# Reviewing a nanobody against a LigA-related protein

A helical tyrosine was the most distinctive residue of this binding site, contacted by every CDR loop of the starting nanobody. It belonged to the target, a DNA ligase LigA-related protein from *Heyndrickxia sporothermodurans*. All structures here were computer models, and the binding effects were predicted from them rather than measured.

Target sequence: MKSPDEIKTLIKRRRRQLTVHSFGYYRLNDNIIDDHTFDKWSNELVQLQQEYPELAKQVELHEYFESFDGSTGFDLPTHLPWVADVWYKLKRYMKEEV

Starting nanobody: EVQLVESGGGLVQAGGSLRLSCAASGRVLALVNVGWFRQAPGKERTFVARIKWNLGDTYYADSVKGRFTISRDNAKNTVYLQMNSLKPEDTAIYYCAASRRFSSDDNYEYWGQGTQVTVSS

Modelled complex:
């Protein structure tokens, strides 16, 4: 059974992951993960936020994800400066692994 | 919200060709997958082809590979299905469908009205 801190950490990770990969697709017409993985993360985040709404309110980016229902990443906050930095670091890592 | 309108269906002899069009309007920038499905009388609707809206990647059902080509005209927000070497078993109502989700296996959110394709021997 996961602790409250573990749950909040997972919510944070999923929020950030979805935002970064939405940046790649919608802003750059590119991707570094497969379609199944993105949808899996989207569904998992929706479930976590429904099961633990009070914990989700304590996690960063809540104002952008409180209405998130997993249907689209189009409206996620890809404009935030750290998003591009993370995406390019992941893209470089993926190139080096190939 | 997205609206899809199909056109280009009709009657054609076996071995012939048709090009179907699907004009998308509304909030089209959010789309990820756009594709074609078909439903023969008395049968379940089945996948034909899809294109990734921004990426341009294409995917085809085995039964149509090499004969059908899906493409997109970015300026017109229109997806095409070029159908060559048509067979009687290609007879069906063809539906355009679109989704905002990255996976395209089952749950397309938006559907057109359908256009009939009839292939005579």
């Amino acid at each position: 059974m996961k602790s409250p801190d573990e749950i909040k950490t997972l919510i944070k990770r999923r929020r950030r992951q979805l935002t970064v990969h939405s940046f790649g697709y919608y802003r750059l017409n590119d991707n570094i993960i497969d379609d199944h993985t993105f949808d899996k993360w989207s569904n998992e985040l929706v479930q976590l936020q429904q099961e633990y709404p009070e914990l989700a309110k304590q996690v960063e980016l809540h104002e952008y994800f409180e209405s998130f229902d997993g249907s689209t990443g189009f409206d996620l906050p890809t404009h935030l400066p750290w998003v591009a930095d993370v995406w390019y670091k992941l893209k470089r890592y993926m190139k080096e692994e190939v | 919200e997205v609206q899809l309108v199909e056109s280009g269906g009709g009657l054609v002899q076996a071995g012939g060709s048709l090009r179907l069009s699907c004009a998308a309007s509304g909030r089209v920038l959010a789309l990820v997958n756009v594709g074609w499905f078909r439903q023969a009388p008395g049968k379940e609707r089945t996948f034909v082809a899809r294109i990734k809206w921004n990426l341009g990647d294409t995917y085809y059902a085995d039964s149509v590979k090499g004969r059908f080509t899906i493409s997109r005209d970015n300026a017109k927000n229109t997806v095409y299905l070029q159908m060559n070497s048509l067979k009687p078993e290609d007879t069906a109502i063809y539906y355009c469908a679109a989704s905002r989700r990255f996976s395209s296996d089952d749950n397309y959110e938006y559907w057109g009205q359908g256009t009939q394709v009839t292939v005579s021997s």

Numbering ran sequentially along each chain, with no antibody scheme. The tyrosine, Tyr25, lay beside target Tyr26 and just before a polar loop containing Asn29. The target also presented an acidic helical face, with Asp35, Phe38 and Asp39, and a loop stretch from Gly70 to Asp75. The nanobody's CDR1 lay against target Phe74, CDR2 covered Tyr25 and Asn29, and CDR3 met the acidic face. Each design applied its swaps to the incumbent, the best design up to that point, and was compared with it.

## N54L and R101Y

Together, N54L in CDR2 and R101Y in CDR3 gave a predicted loss. Binder Asn54 had hydrogen-bonded to target Tyr25 and Asn29. Binder Arg101 had formed a salt bridge with target Asp39 and hydrogen bonds to Asn43 and the Gly70 backbone. Leucine offered no polar side chain and tyrosine no positive charge, so either swap could have been responsible. The variant could not be placed reliably on the target.

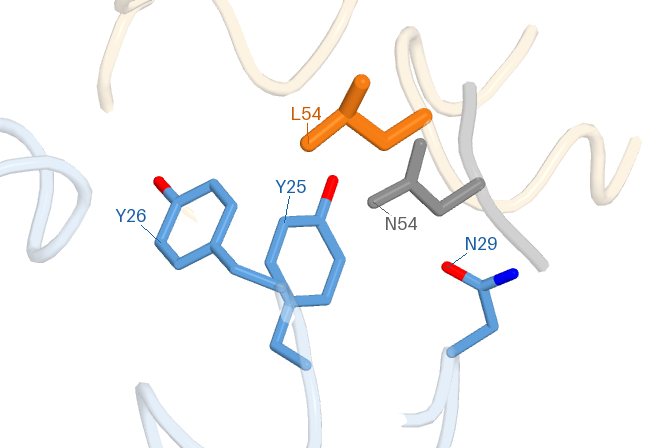
The N54L swap beside target Tyr25, Tyr26 and Asn29, with the old side chain in gray, the new one in orange and target residues in blue. These views use one predicted model apiece and draw its polar contacts as dashes; the text follows the consensus of the predictions, so the two can differ.

## N54L and L55P

The CDR2 pair N54L and L55P was strongly disfavored by the calculation. Binder Leu55 had rested against target Tyr25, Asn29 and Asp30, next to the hydrogen bonds made by binder Asn54. Changing both plausibly undermined polar contacts and packing at once, although no dependable model of the complex emerged to show it.

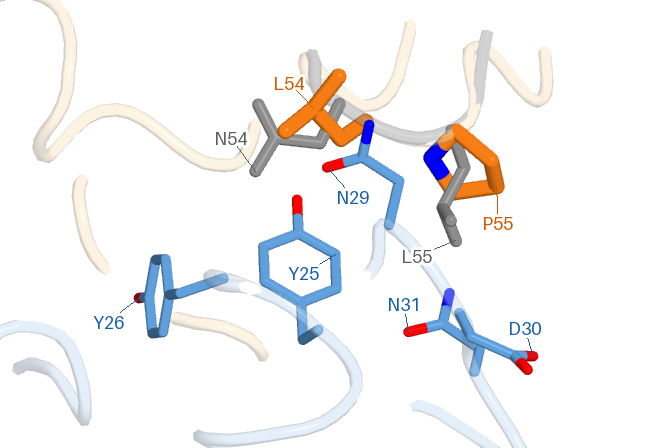
N54L and L55P with target Tyr25, Tyr26, Asn29, Asp30 and Asn31.

## L55P

Alone, L55P was predicted to be deleterious, and the starting nanobody remained the incumbent. The binding geometry was again uncertain. Proline may have restricted the CDR2 backbone while giving up leucine's reach toward target Tyr25 and the Asn29 loop. The loss was smaller than for the preceding pair, suggesting that N54L had added a cost there.

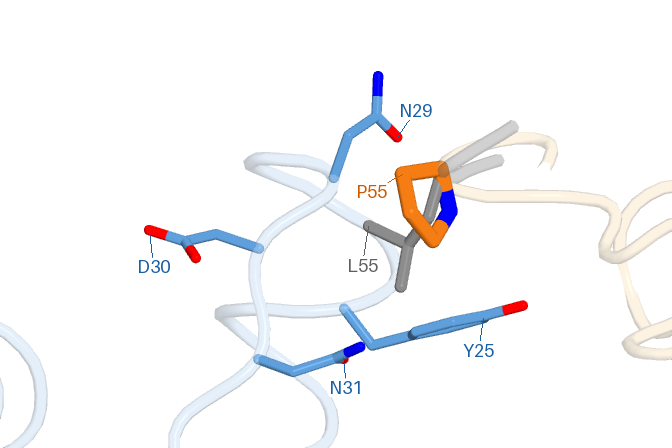
L55P near target Tyr25, Asn29, Asp30 and Asn31.

## R100N and F102W

Combining R100N and F102W in CDR3 gave a predicted gain, and both swaps were carried forward. Binder Phe102 had sat among target Tyr25, Asp35 and Phe38. Tryptophan kept those neighbors and the backbone hydrogen bond to Asp39, while extending to His21, Asn31 and Ile33. Binder Asn100 stayed against target Thr72 but lacked arginine's hydrogen bond to Ser71.

Elsewhere, the binder's Ala30 backbone gained a hydrogen bond to target Tyr26, some peripheral packing disappeared, and binder Asp106 came close to the like-charged target Asp39. Better filling of a pocket by the larger indole ring was the likeliest explanation, but this design did not separate the swaps.

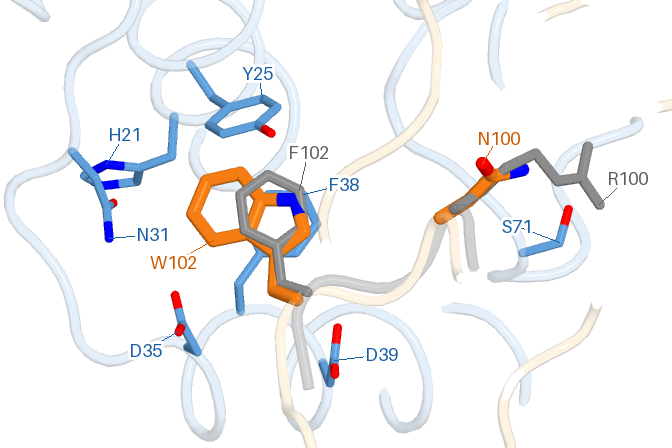
F102W and R100N with target residues including His21, Tyr25, Asp35, Phe38 and Ser71.

## N54R

The predicted effect of N54R was positive, and this design became the incumbent. Binder Arg54 preserved the hydrogen bond to target Asn29 and the packing against Tyr25. It exchanged asparagine's hydrogen bonds with Tyr25 for one to the Tyr26 backbone, and also lay against Tyr26. Binder Trp102 gained a hydrogen bond to that same tyrosine, while binder Ala30 and Leu31 lost their backbone bonds to the target. Arginine seemed to suit the spot by combining a long stem for the aromatic surface with a tip able to donate hydrogen bonds.

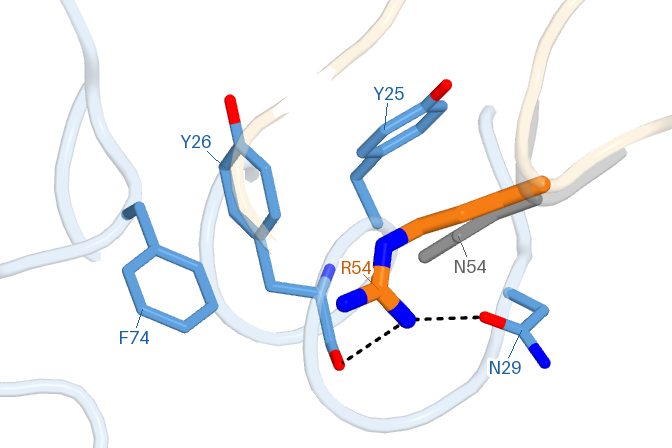
N54R among target Tyr25, Tyr26, Asn29 and Phe74.

## R101S and W102F

A large predicted loss followed from R101S with W102F. Binder Ser101 only grazed target Asp39, leaving nothing in place of arginine's salt bridge or its bonds to Asn43 and Gly70. Binder Phe102 no longer reached target His21, Asn31 or Ile33, and the hydrogen bonds from this position to Tyr26 and Asp39 vanished. A new bond from binder Ser103 to target Asp39 apparently could not compensate for shrinking both side chains.

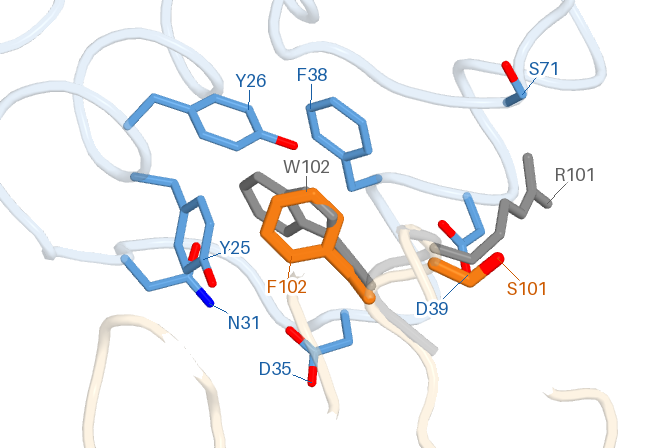
W102F and R101S with target residues including Tyr25, Tyr26, Phe38 and Asp39.

## N100R and R101T

N100R with R101T, which in effect moved the arginine back one position, was computed to be highly unfavorable. Binder Arg100 merely brushed target Tyr26, Ser71 and Thr72, as asparagine had. Binder Thr101 met target Ser71 through packing and a bond between backbones, but did not engage Asp39, Asn43 or Gly70. The salt bridge from binder Arg27 to target Asp75 also disappeared. A nearby positive charge appeared to be no substitute for one aimed at Asp39.

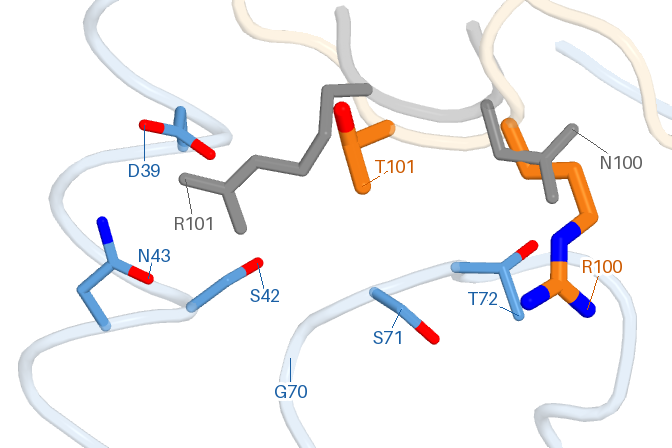
R101T and N100R beside target Asp39, Asn43, Gly70, Ser71 and Thr72.

## W102F and S104G

The calculation strongly disfavored W102F paired with S104G, and produced no trustworthy bound arrangement. Binder Ser104 had made no consistent target contact, whereas Trp102 had filled the space between target Tyr25 and Phe38. The smaller ring was therefore the natural suspect, though glycine could also have made CDR3 too flexible.

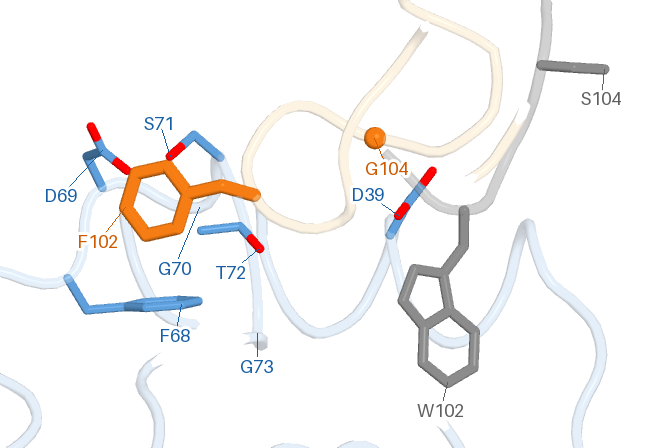
W102F and S104G, laid onto the earlier design's pose, with target Asp39 and Phe68 through Gly73.

## R101E and W102S

The combination of R101E and W102S was predicted to be severely deleterious. Glutamate put a negative charge at the binder position that had paired with target Asp39, and serine removed the aromatic ring next door. Charge repulsion and an emptied pocket were reasonable inferences, but the new contacts could not be established.

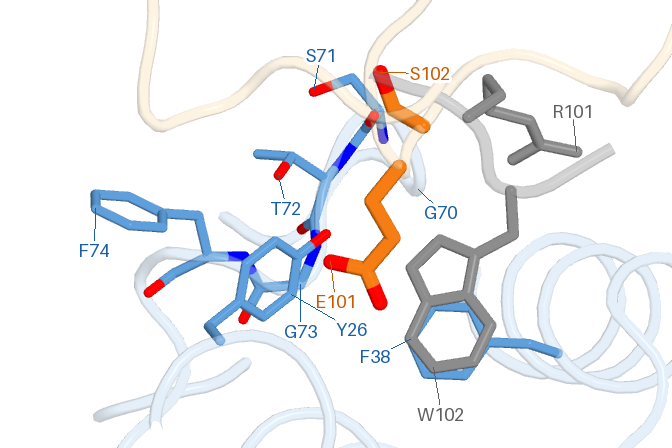
W102S and R101E, superimposed on the earlier design's pose, with target Tyr26, Phe38 and Gly70 through Phe74.

## R27S and R54Y

For R27S in CDR1 with R54Y in CDR2, the predicted effect was strongly negative. Binder Arg27 had formed the salt bridge with target Asp75, and binder Arg54 had hydrogen-bonded to target Asn29 and the Tyr26 backbone. Each swap removed a positive charge facing a generally acidic site. With no settled pose for the variant, their shares of the loss remained unknown.

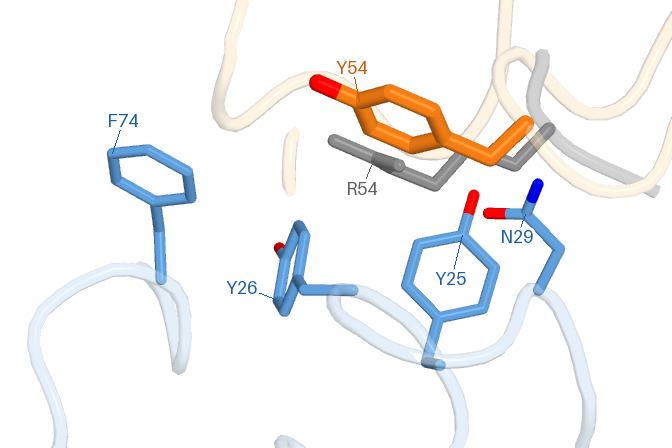
The R54Y swap of this pair, with target Tyr25, Tyr26, Asn29 and Phe74.

## L29M and N100I

L29M in CDR1 and N100I in CDR3 produced a large predicted loss. Locally, little looked amiss: binder Met29 lay against target Phe74 as leucine had, and binder Ile100 made firmer contact with target Thr72 than asparagine had. However, binder Arg101 lost its salt bridge and packing with target Asp39, and binder Val32 left target Tyr26. The β-branched isoleucine might have displaced its neighbor, but a cost from methionine could not be excluded.

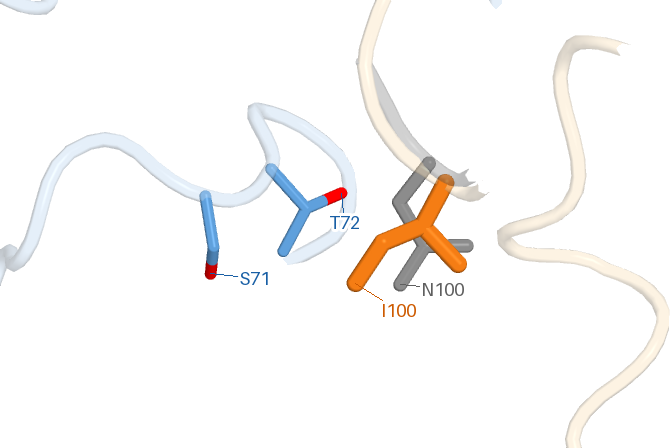
The N100I swap next to target Ser71 and Thr72.

## W102N

On its own, W102N was computed to be very unfavorable, and the nanobody's placement became uncertain. Asparagine could still form hydrogen bonds, but lacked the broad surface that tryptophan had laid against target His21, Tyr25, Ile33 and Phe38. This single swap gave the most direct evidence that the modeled interface depended on binder Trp102.

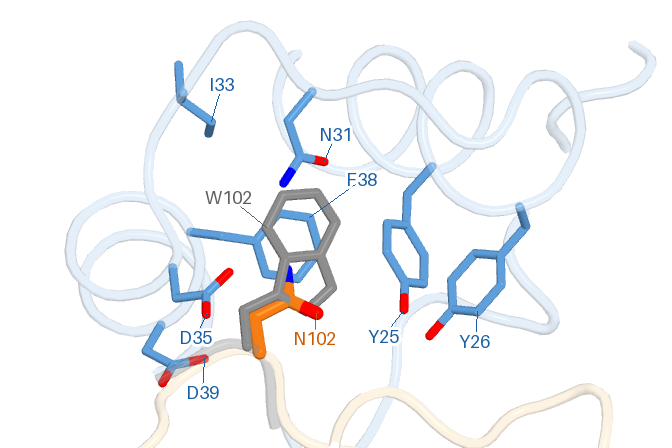
W102N amid target Tyr25, Tyr26, Asn31, Ile33, Asp35, Phe38 and Asp39.

## R27K

R27K was disfavored by the calculation. Binder Lys27 kept the positive charge but lost the salt bridge to target Asp75 and found no lasting partner. Binder Trp102 also lost its hydrogen bond to target Tyr26 and its contact with Ile33, although the backbones of binder Leu31 and Arg54 gained bonds to target Tyr25. Arginine's longer reach and forked guanidinium group probably mattered in addition to its charge.

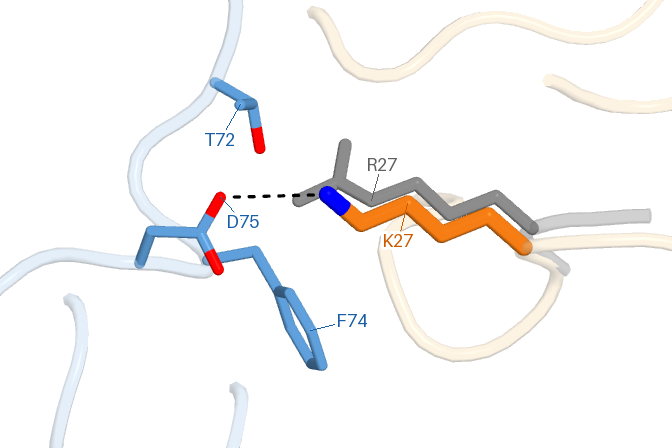
R27K near target Thr72, Phe74 and Asp75.

## L29Y

The swap L29Y was predicted to be highly deleterious. Binder Tyr29 still rested on target Phe74, as leucine had, so the local contacts did not explain the result. Farther away, binder Leu55 shifted from target Asn29 to Asn31, and binder Arg101 lost its packing against target Asp39. The bulkier ring may have altered how the whole nanobody sat.

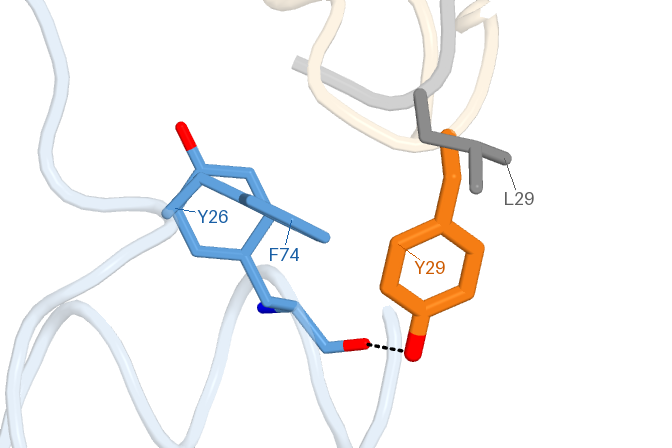
L29Y beside target Tyr26 and Phe74.

## R54Y

Made singly, R54Y gave a large predicted loss. Binder Tyr54 retained the packing against target Tyr25 and Tyr26 but lacked arginine's hydrogen bonds to Asn29 and the Tyr26 backbone. Binder Trp102 lost its links to target Tyr26 and Ile33, while CDR1 picked up backbone bonds to the target tyrosines. Packing alone seemed insufficient at position 54, where both asparagine and arginine had bonded to Asn29 and the target backbone. This swap could also have accounted for much of the earlier loss with R27S.

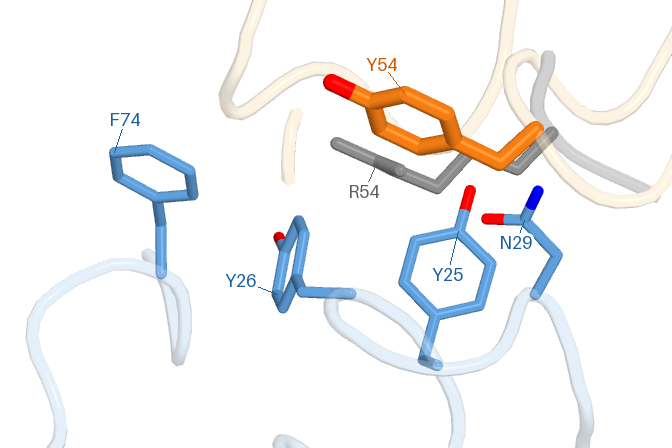
R54Y with target Tyr25, Tyr26, Asn29 and Phe74.

## N100L and S103A

N100L with S103A was predicted to be beneficial, and both CDR3 swaps entered the incumbent. Binder Leu100 settled against target Thr72, which asparagine had only skimmed. Binder Ala103 gave up serine's hydrogen bond to target His36 but stayed in contact with it, added packing against Asp35 and kept its backbone bond to Asp39. Binder Arg101 regained contact with target Ser71, while binder Val32 lost Tyr26.

Modest nonpolar packing on either side of binder Arg101 and Trp102 may have supplied the gain, though neither swap was tried alone. Unlike the design containing Ile100, this one preserved the salt bridge to target Asp39.

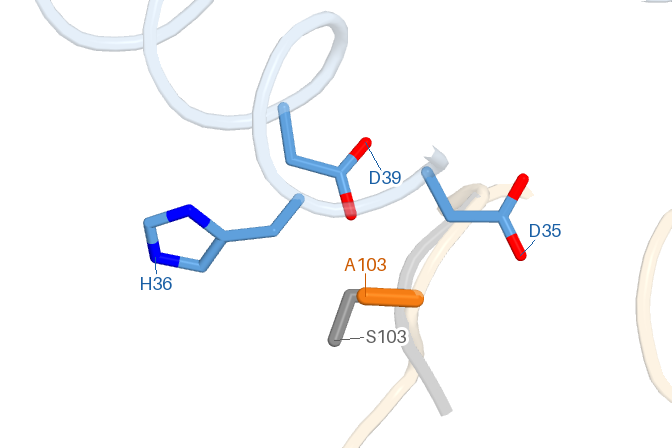
The S103A swap against target Asp35, His36 and Asp39.

## A30T

A30T in CDR1 was predicted to be roughly neutral and was not carried forward. Binder Thr30 lay against target Phe74 just as alanine had, and its hydroxyl gained no hydrogen bond to the target. Binder Arg101 lost its contact with target Ser71. The position appeared to accept a slightly larger side chain without profiting from it.

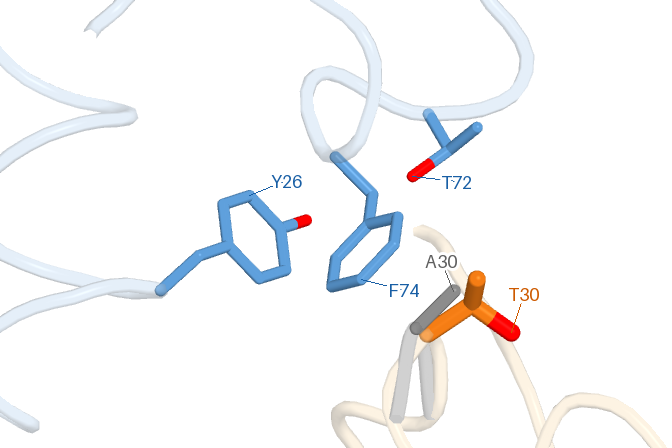
A30T near target Tyr26, Thr72 and Phe74.

## The combined swaps: N54R, R100L, F102W and S103A

The best design overall was the incumbent established by N100L and S103A. Relative to the start it carried N54R, R100L (by way of asparagine), F102W and S103A. Together they amounted to a large predicted gain, with a confidently modeled interface.

Final nanobody: EVQLVESGGGLVQAGGSLRLSCAASGRVLALVNVGWFRQAPGKERTFVARIKWRLGDTYYADSVKGRFTISRDNAKNTVYLQMNSLKPEDTAIYYCAASLRWASDDNYEYWGQGTQVTVSS

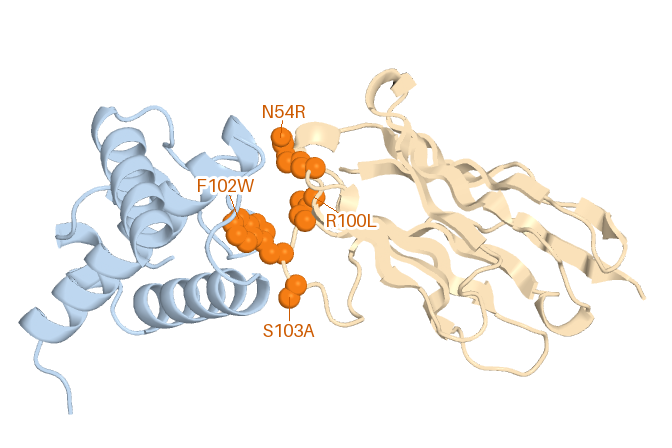
The whole final complex, with the target in pale blue, the binder in pale orange and the side chains changed from the start as orange spheres.

## What the predictions favored at this site

The predictions favored an interface centered on binder Arg101 and Trp102. Tryptophan filled the pocket lined by target His21, Tyr25, Asn31, Ile33, Asp35 and Phe38, and every design that shrank it was disfavored. Arginine linked target Asp39, Asn43 and Gly70. All designs replacing it gave predicted losses, although each carried a second swap. On the flanks, Leu100 and Ala103 were favored as a pair, resting on target Thr72 and on Asp35 and His36, respectively.

In CDR2, the calculation preferred a long hydrogen-bond donor, Arg54, across target Tyr25, Tyr26 and Asn29, with binder Leu55 beside it. Binder Lys52 paired with target Asp35 but was never varied. In CDR1, it preferred Arg27 opposite target Asp75, and Leu29 with a small residue at position 30 against target Phe74.

The clearest choices to avoid in the binder, each disfavored as a single swap, were lysine at 27, tyrosine at 29 or 54, proline at 55 and asparagine at 102. Overall, predicted binding was best with a large aromatic ring in the pocket, arginines placed to reach specific acidic and polar partners, and aliphatic packing that left those contacts intact.